# Mutating a minibinder against a Gemmata TIGR03067 protein

The target was a TIGR03067 domain-containing protein from Gemmata.

Target sequence: MFSAVLVASLFAPAADLNEAARKELKALEGDWVLVSTVISGTERDLPEDEQITVSVTGTKFTFGKFGDGEVTALDPSTSPKIVDFKMLRKPESGVTNEAIFKVEKDALTVVVYLGEGSRRPANFDAATEKESQTAKFVLKRVKK

Starting binder sequence: MSRRYYLEGPAYRRALEILRPEAEREGIPLEDVERALEDVAALMGPPEEGEDEEEVVEAILALARWLLRRLYPRR

All structures and binding outcomes described here were computed, not measured.

## Trial 1

The first mutations were Arg35Glu + Glu51Met + Arg69His + Leu71Met. Binder Arg35 had faced the like-charged target Arg89, and Glu51 had salt-bridged target Arg44. Arg69 had contacted target Leu114 through Glu116, and Leu71 target Arg89 and Lys90.

Predicted binding was worse than for the starting design, which remained the parent sequence. Met51 lay against target Thr42, while the other new residues made little contact. Target Arg44 lost its salt bridges to binder positions 48 and 51, a plausible cost.

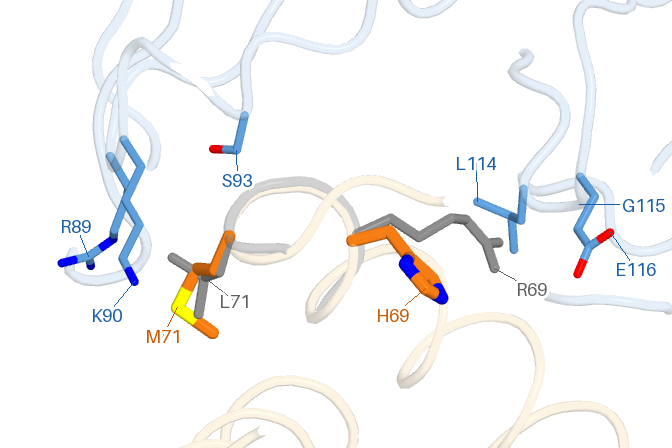
Arg69His + Leu71Met, with old side chains gray, new ones orange, and target residues including Lys90, Leu114 and Glu116 blue. The close-ups each come from a single predicted structure, whose polar contacts are dashed; the text counts only contacts that most of the models share.

## Trial 2

Glu58Asn + Leu71Val changed helix 3, where Glu58 had grazed target Glu131 and Leu71 had rested on target Arg89 and Lys90.

Modelling suggested much poorer binding. The binder shifted, with Val71 meeting target Phe66 and Met87 and Asn58 still peripheral. Losing Glu48's salt bridge and Arg69's hydrogen bond may have outweighed the new packing.

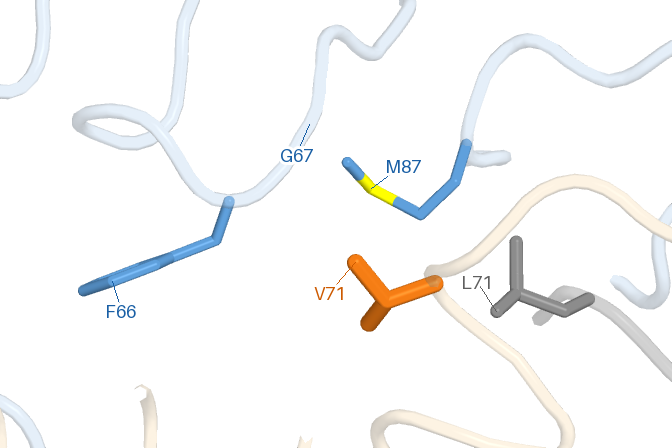
Leu71Val beside target Phe66, Gly67 and Met87, with the old binder superimposed on the new pose.

## Trial 3

Before Asp39Phe + Arg74Asn, Asp39 in helix 2 had lain against target Phe66, and Arg74 had paired with target Glu116.

The variant was predicted to bind far less tightly than the parent sequence. Phe39 reached target Phe63 as well as Phe66, but neutral Asn74 found no steady partner. The extra aromatic contact did not rescue the pair, and the contacts left the size of the drop unexplained.

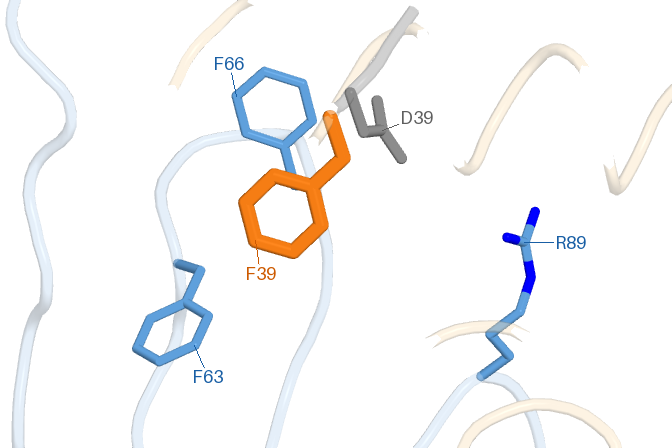
Asp39Phe with target Phe63, Phe66 and Arg89.

## Trial 4

Next came Val56Ala + Glu58Gln + Leu63Ile + Tyr72Val. Leu63 in helix 3 had nestled against target Ile39 and Leu114, while the other three had only brushed the target.

Computed binding was far worse, and no reliable complex emerged. Branching close to the backbone suits helices less well, so Ile63 might have contributed, but its effect was not isolated.

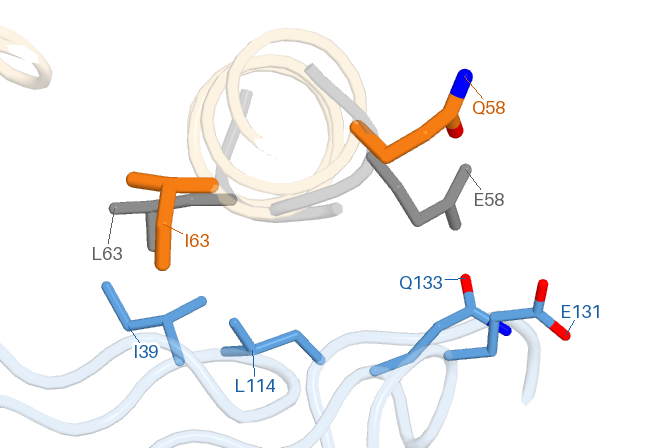
Leu63Ile + Glu58Gln with target Ile39, Leu114, Glu131 and Gln133.

## Trial 5

Asp39Lys + Glu48Asp + Glu55Arg + Arg74Trp replaced a neighbour of target Phe66 and the salt-bridge partners of target Arg44, Lys130 and Glu116, respectively.

The prediction pointed to much poorer binding. The binder could not be placed with confidence. Repulsion between Arg55 and target Lys130 was one possible cause.

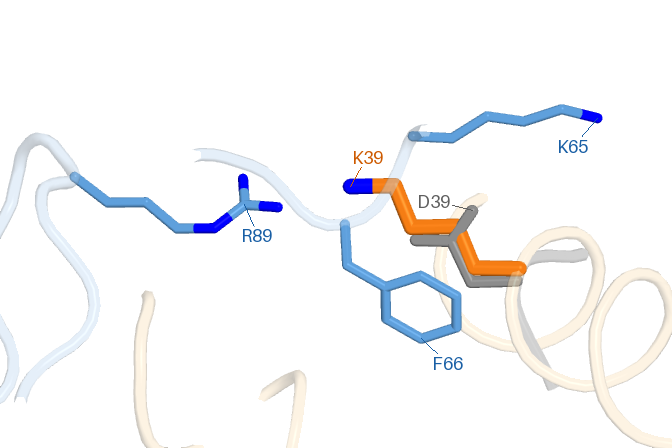
Asp39Lys with target Lys65, Phe66 and Arg89.

## Trial 6

Ala62Lys + Arg69Leu altered helix 3. Ala62 had touched target Gln133, and Arg69 had hydrogen-bonded to the backbone of target Leu114.

This variant was expected to bind far less tightly, and its position on the target was uncertain. A leucine side chain cannot donate that hydrogen bond, and lysine may have been too long for position 62.

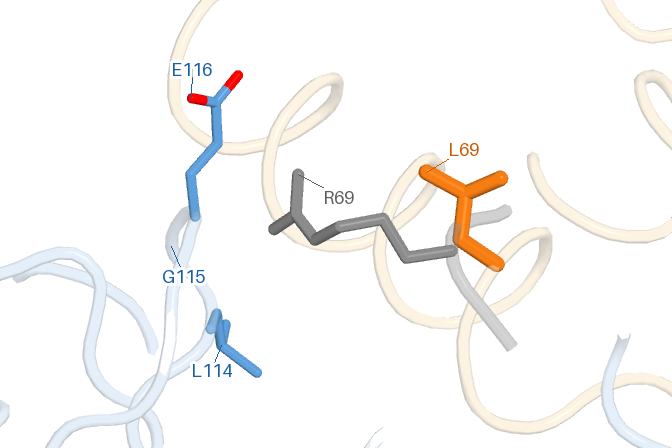
Arg69Leu with target Leu114, Gly115 and Glu116.

## Trial 7

This trial combined Arg35Gln + Ala42Trp + Pro46Glu + Arg70Asp. Arg35 had sat near target Arg89, Ala42 against target Phe66, and Arg70 against target Met87. Pro46's backbone had hydrogen-bonded to target Arg44.

Predicted binding was on par with the parent sequence, which was kept. Glu46 preserved the backbone bond, Trp42 met target Lys65, and Asp70 added a hydrogen bond to target Asn97. Arg74's salt bridge disappeared, suggesting that it was dispensable.

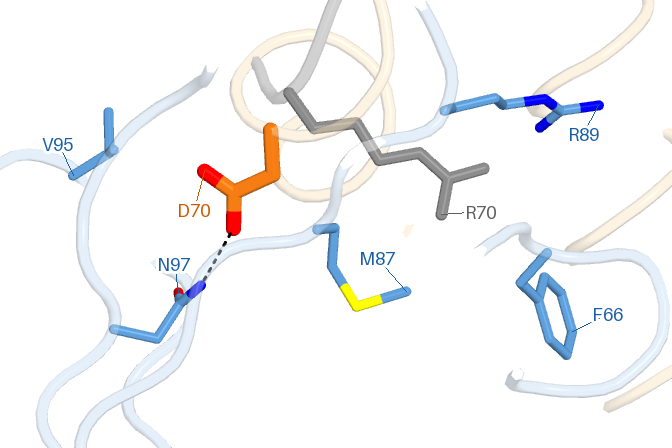
Arg70Asp with target Met87, Arg89 and Asn97.

## Trial 8

In Ala62Val + Arg70Gln, the old alanine had touched target Gln133. The arginine had leaned on target Met87 and made a backbone hydrogen bond to target Ser93.

Modelling suggested better binding, and this became the parent sequence. Val62 additionally reached target Leu114, which binder Leu63 released. Gln70 stayed against target Met87 and hydrogen-bonded to target Asn97. Either the modest hydrophobic enlargement or the pairing of amides could have helped.

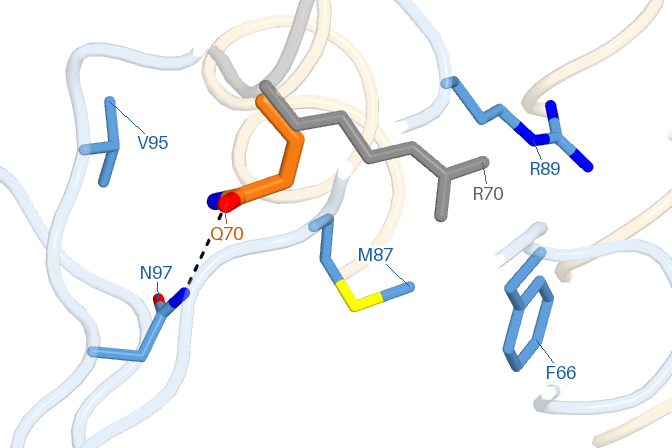
Arg70Gln with target Met87, Val95 and Asn97.

## Trial 9

The mutations were Arg3Phe + Asp39Val + Glu51Gln + Gln70Leu. Arg3 had contacted target Asp45 and Glu50, Asp39 target Phe66, Glu51 target Arg44, and Gln70 target Met87 and Asn97.

The variant was predicted to bind far less tightly than the new parent sequence. No dependable arrangement was found, perhaps because several side chains that had made polar bonds were removed together.

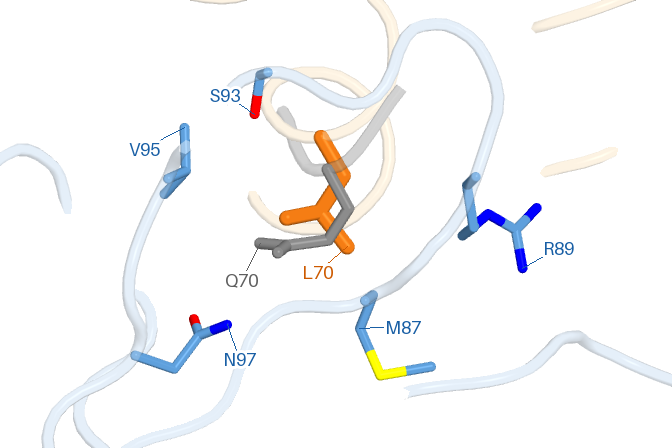
Gln70Leu with target Met87, Val95 and Asn97.

## Trial 10

Asp39His + Leu43Lys + Glu55Met + Val56Ala spanned helices 2 and 3. Asp39 and Leu43 had shared target Phe66, with Leu43 also touching target Ile52. Glu55 had paired with target Lys130, and Val56 had skimmed target Thr42 and Arg44.

Computed binding was far worse, with no trustworthy placement. Putting charged Lys43 at a hydrophobic patch was a plausible penalty.

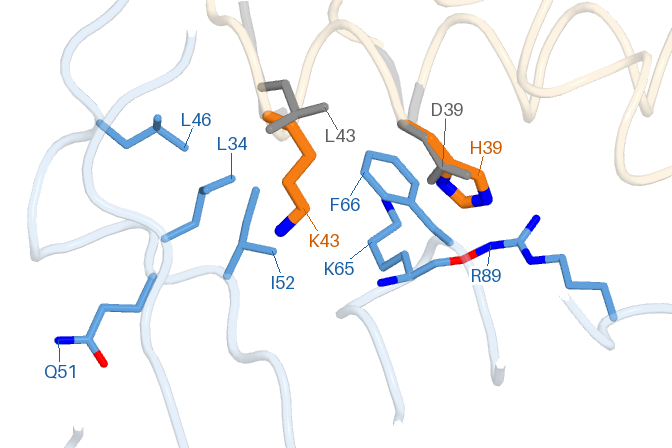
Leu43Lys + Asp39His superimposed on the parent's pose, with target Ile52, Lys65 and Phe66.

## Trial 11

Before Glu55Gln + Tyr72Phe, Glu55 had salt-bridged target Lys130, and Tyr72 had rested on target Lys90.

The calculation suggested essentially unchanged binding, so the parent sequence stayed. Gln55 still lay along the same lysine without the charge pair, while Phe72 had no lasting contact. Neither lost interaction seemed essential.

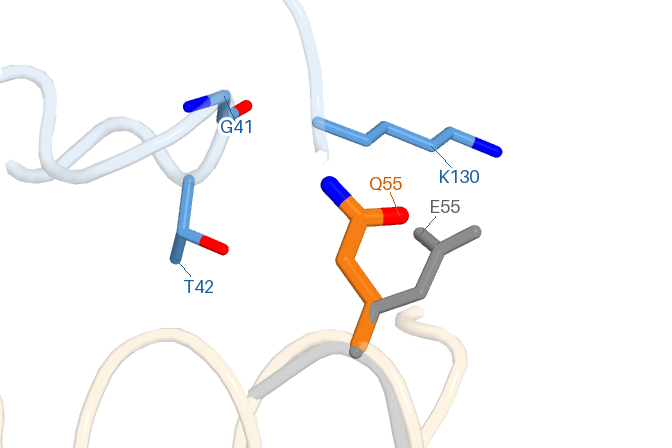
Glu55Gln with target Gly41, Thr42 and Lys130.

## Trial 12

This trial introduced Glu51Ser + Leu67Tyr + Arg69Gln + Tyr72Thr. Glu51 had engaged target Arg44, Arg69 target Leu114 and Glu116, and Tyr72 target Lys90. Leu67 had lacked a steady partner.

The variant was modelled as binding less tightly. The binder moved, Tyr67 only grazed target Phe66, and Gln69 made a backbone hydrogen bond to target Arg89. The loss of both Glu51's and Pro46's bonds to target Arg44 may have contributed.

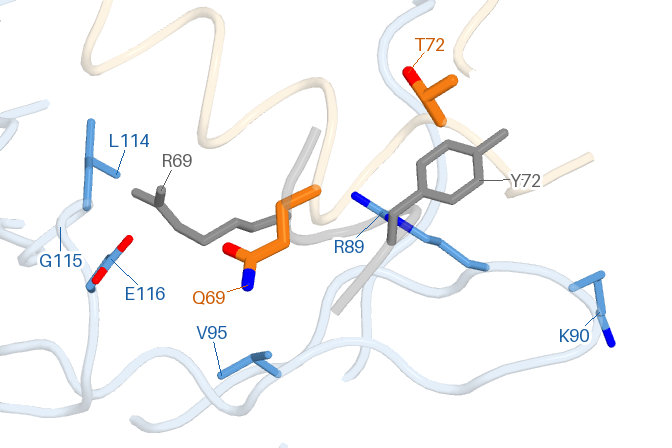
Arg69Gln + Tyr72Thr with target Arg89, Lys90, Leu114 and Glu116.

## Trial 13

Glu48Ile + Gln70Arg replaced a salt-bridge partner of target Arg44 and a hydrogen-bond partner of target Asn97.

Predicted binding was worse than that of the parent sequence. Ile48 still touched target Arg44 but could not complement its charge. The restored Arg70 bonded to target Phe66's backbone and target Arg89 instead of the asparagine. Either polar loss could have mattered.

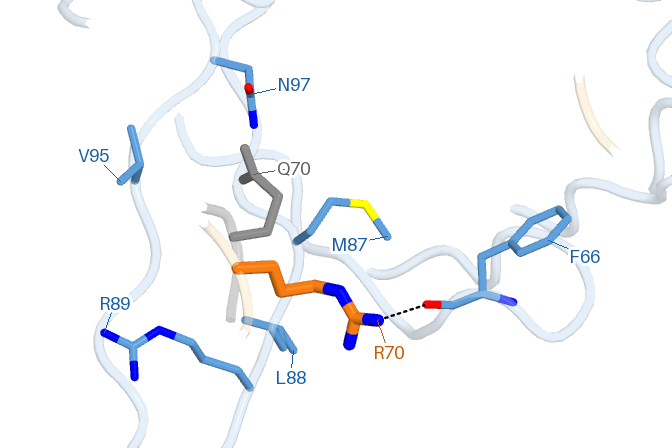
Gln70Arg with target Phe66, Met87, Arg89 and Asn97.

## Trial 14

Glu51Val + Arg74Glu changed loop residues that had formed salt bridges with target Arg44 and Glu116, respectively.

Modelling indicated poorer binding. Neither replacement held a steady contact. Because trial 7 had tolerated losing Arg74's bridge, Glu51Val seemed the likelier cause, although the charge reversal at position 74 could also have hurt.

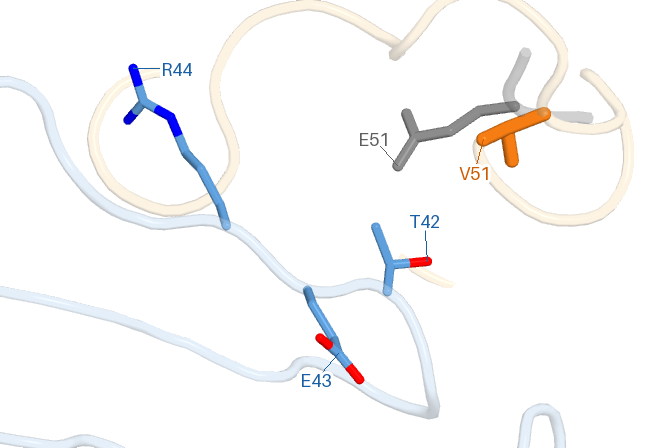
Glu51Val with target Thr42, Glu43 and Arg44.

## Trial 15

Next came Arg4Glu + Leu43Ile + Leu67Phe + Leu71Val. Arg4 had sat near the like-charged target Lys65. Leu43 had touched target Ile52 and Phe66, Leu71 target Arg89, and Leu67 nothing on the target consistently.

The variant was predicted to bind more tightly and became the parent sequence. Phe67 met target Phe63 and Phe66, Ile43 stayed on the latter, and Val71 reached target Met87. Glu4 made no steady contact.

Fuller hydrophobic packing and relief of repulsion were both plausible reasons. Leu71Val had also accompanied the large predicted drop in trial 2, so it could not be credited alone.

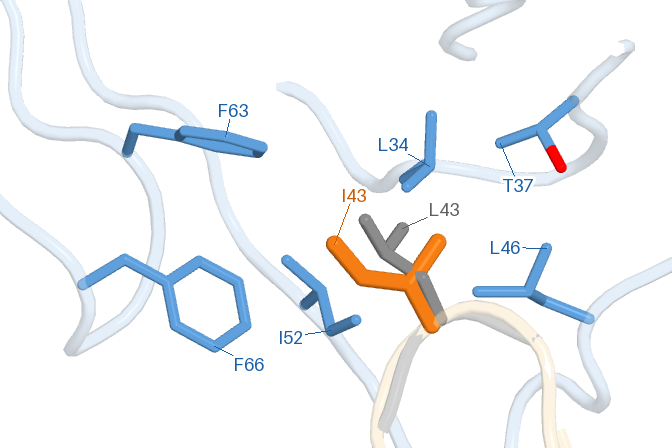
Leu43Ile with target Ile52, Phe63 and Phe66.

## Trial 16

Glu51Asp + Leu63Val shortened side chains that had salt-bridged target Arg44 and pressed against target Ile39, respectively.

Computed binding was worse than that of the parent sequence. Both contacts survived, but Pro46 and Arg69 each lost a backbone hydrogen bond, and Val71 left target Met87. Shorter reach may have subtly changed how the binder sat.

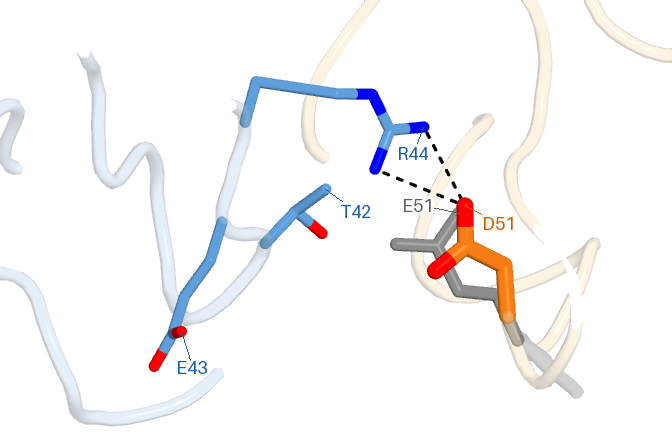
Glu51Asp with target Thr42, Glu43 and Arg44.

## The resulting design

The best predicted binder came from trial 15 and carried Arg4Glu + Leu43Ile + Ala62Val + Leu67Phe + Arg70Gln + Leu71Val. It ranked above the start, and its interface was modelled with confidence.

Final binder sequence: MSREYYLEGPAYRRALEILRPEAEREGIPLEDVERALEDVAAIMGPPEEGEDEEEVVEAILVLARWFLRQVYPRR

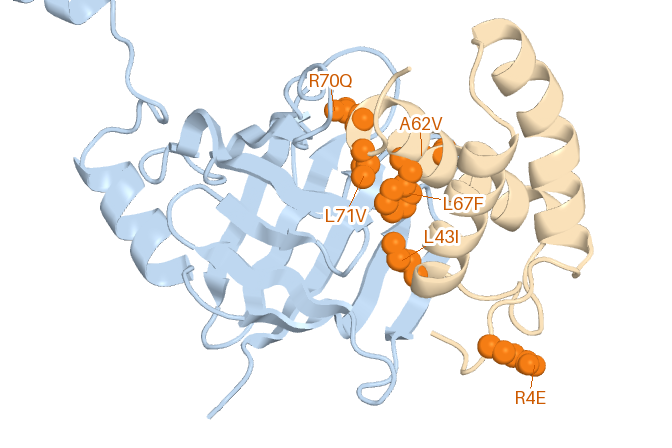
The final complex, with the target pale blue, the binder pale orange and the mutated side chains as orange spheres.

## What this target wants

The predictions favored hydrophobic cover for the target's strands: binder Ile43 and Phe67 at target Phe66, Met44 and Leu63 at target Ile39, and Trp66 and Val71 at target Met87. They also favored a compact Val62 beside target Leu114, and hydrogen bonds from Trp66 and Gln70 to target Asn97.

Among charged residues, they favored glutamates at binder positions 48 and 51 for target Arg44, Asp39 beside target Phe66, and Arg69 along the target's Leu114 loop. Every variant altering any of these had poorer predicted binding. The salt bridges from positions 55 and 74 looked more expendable.

Lysine at binder positions 43 or 62 and replacements of Leu63 appeared only in variants predicted to bind worse, and seemed best avoided. Since every trial combined mutations, each of these preferences remained an inference.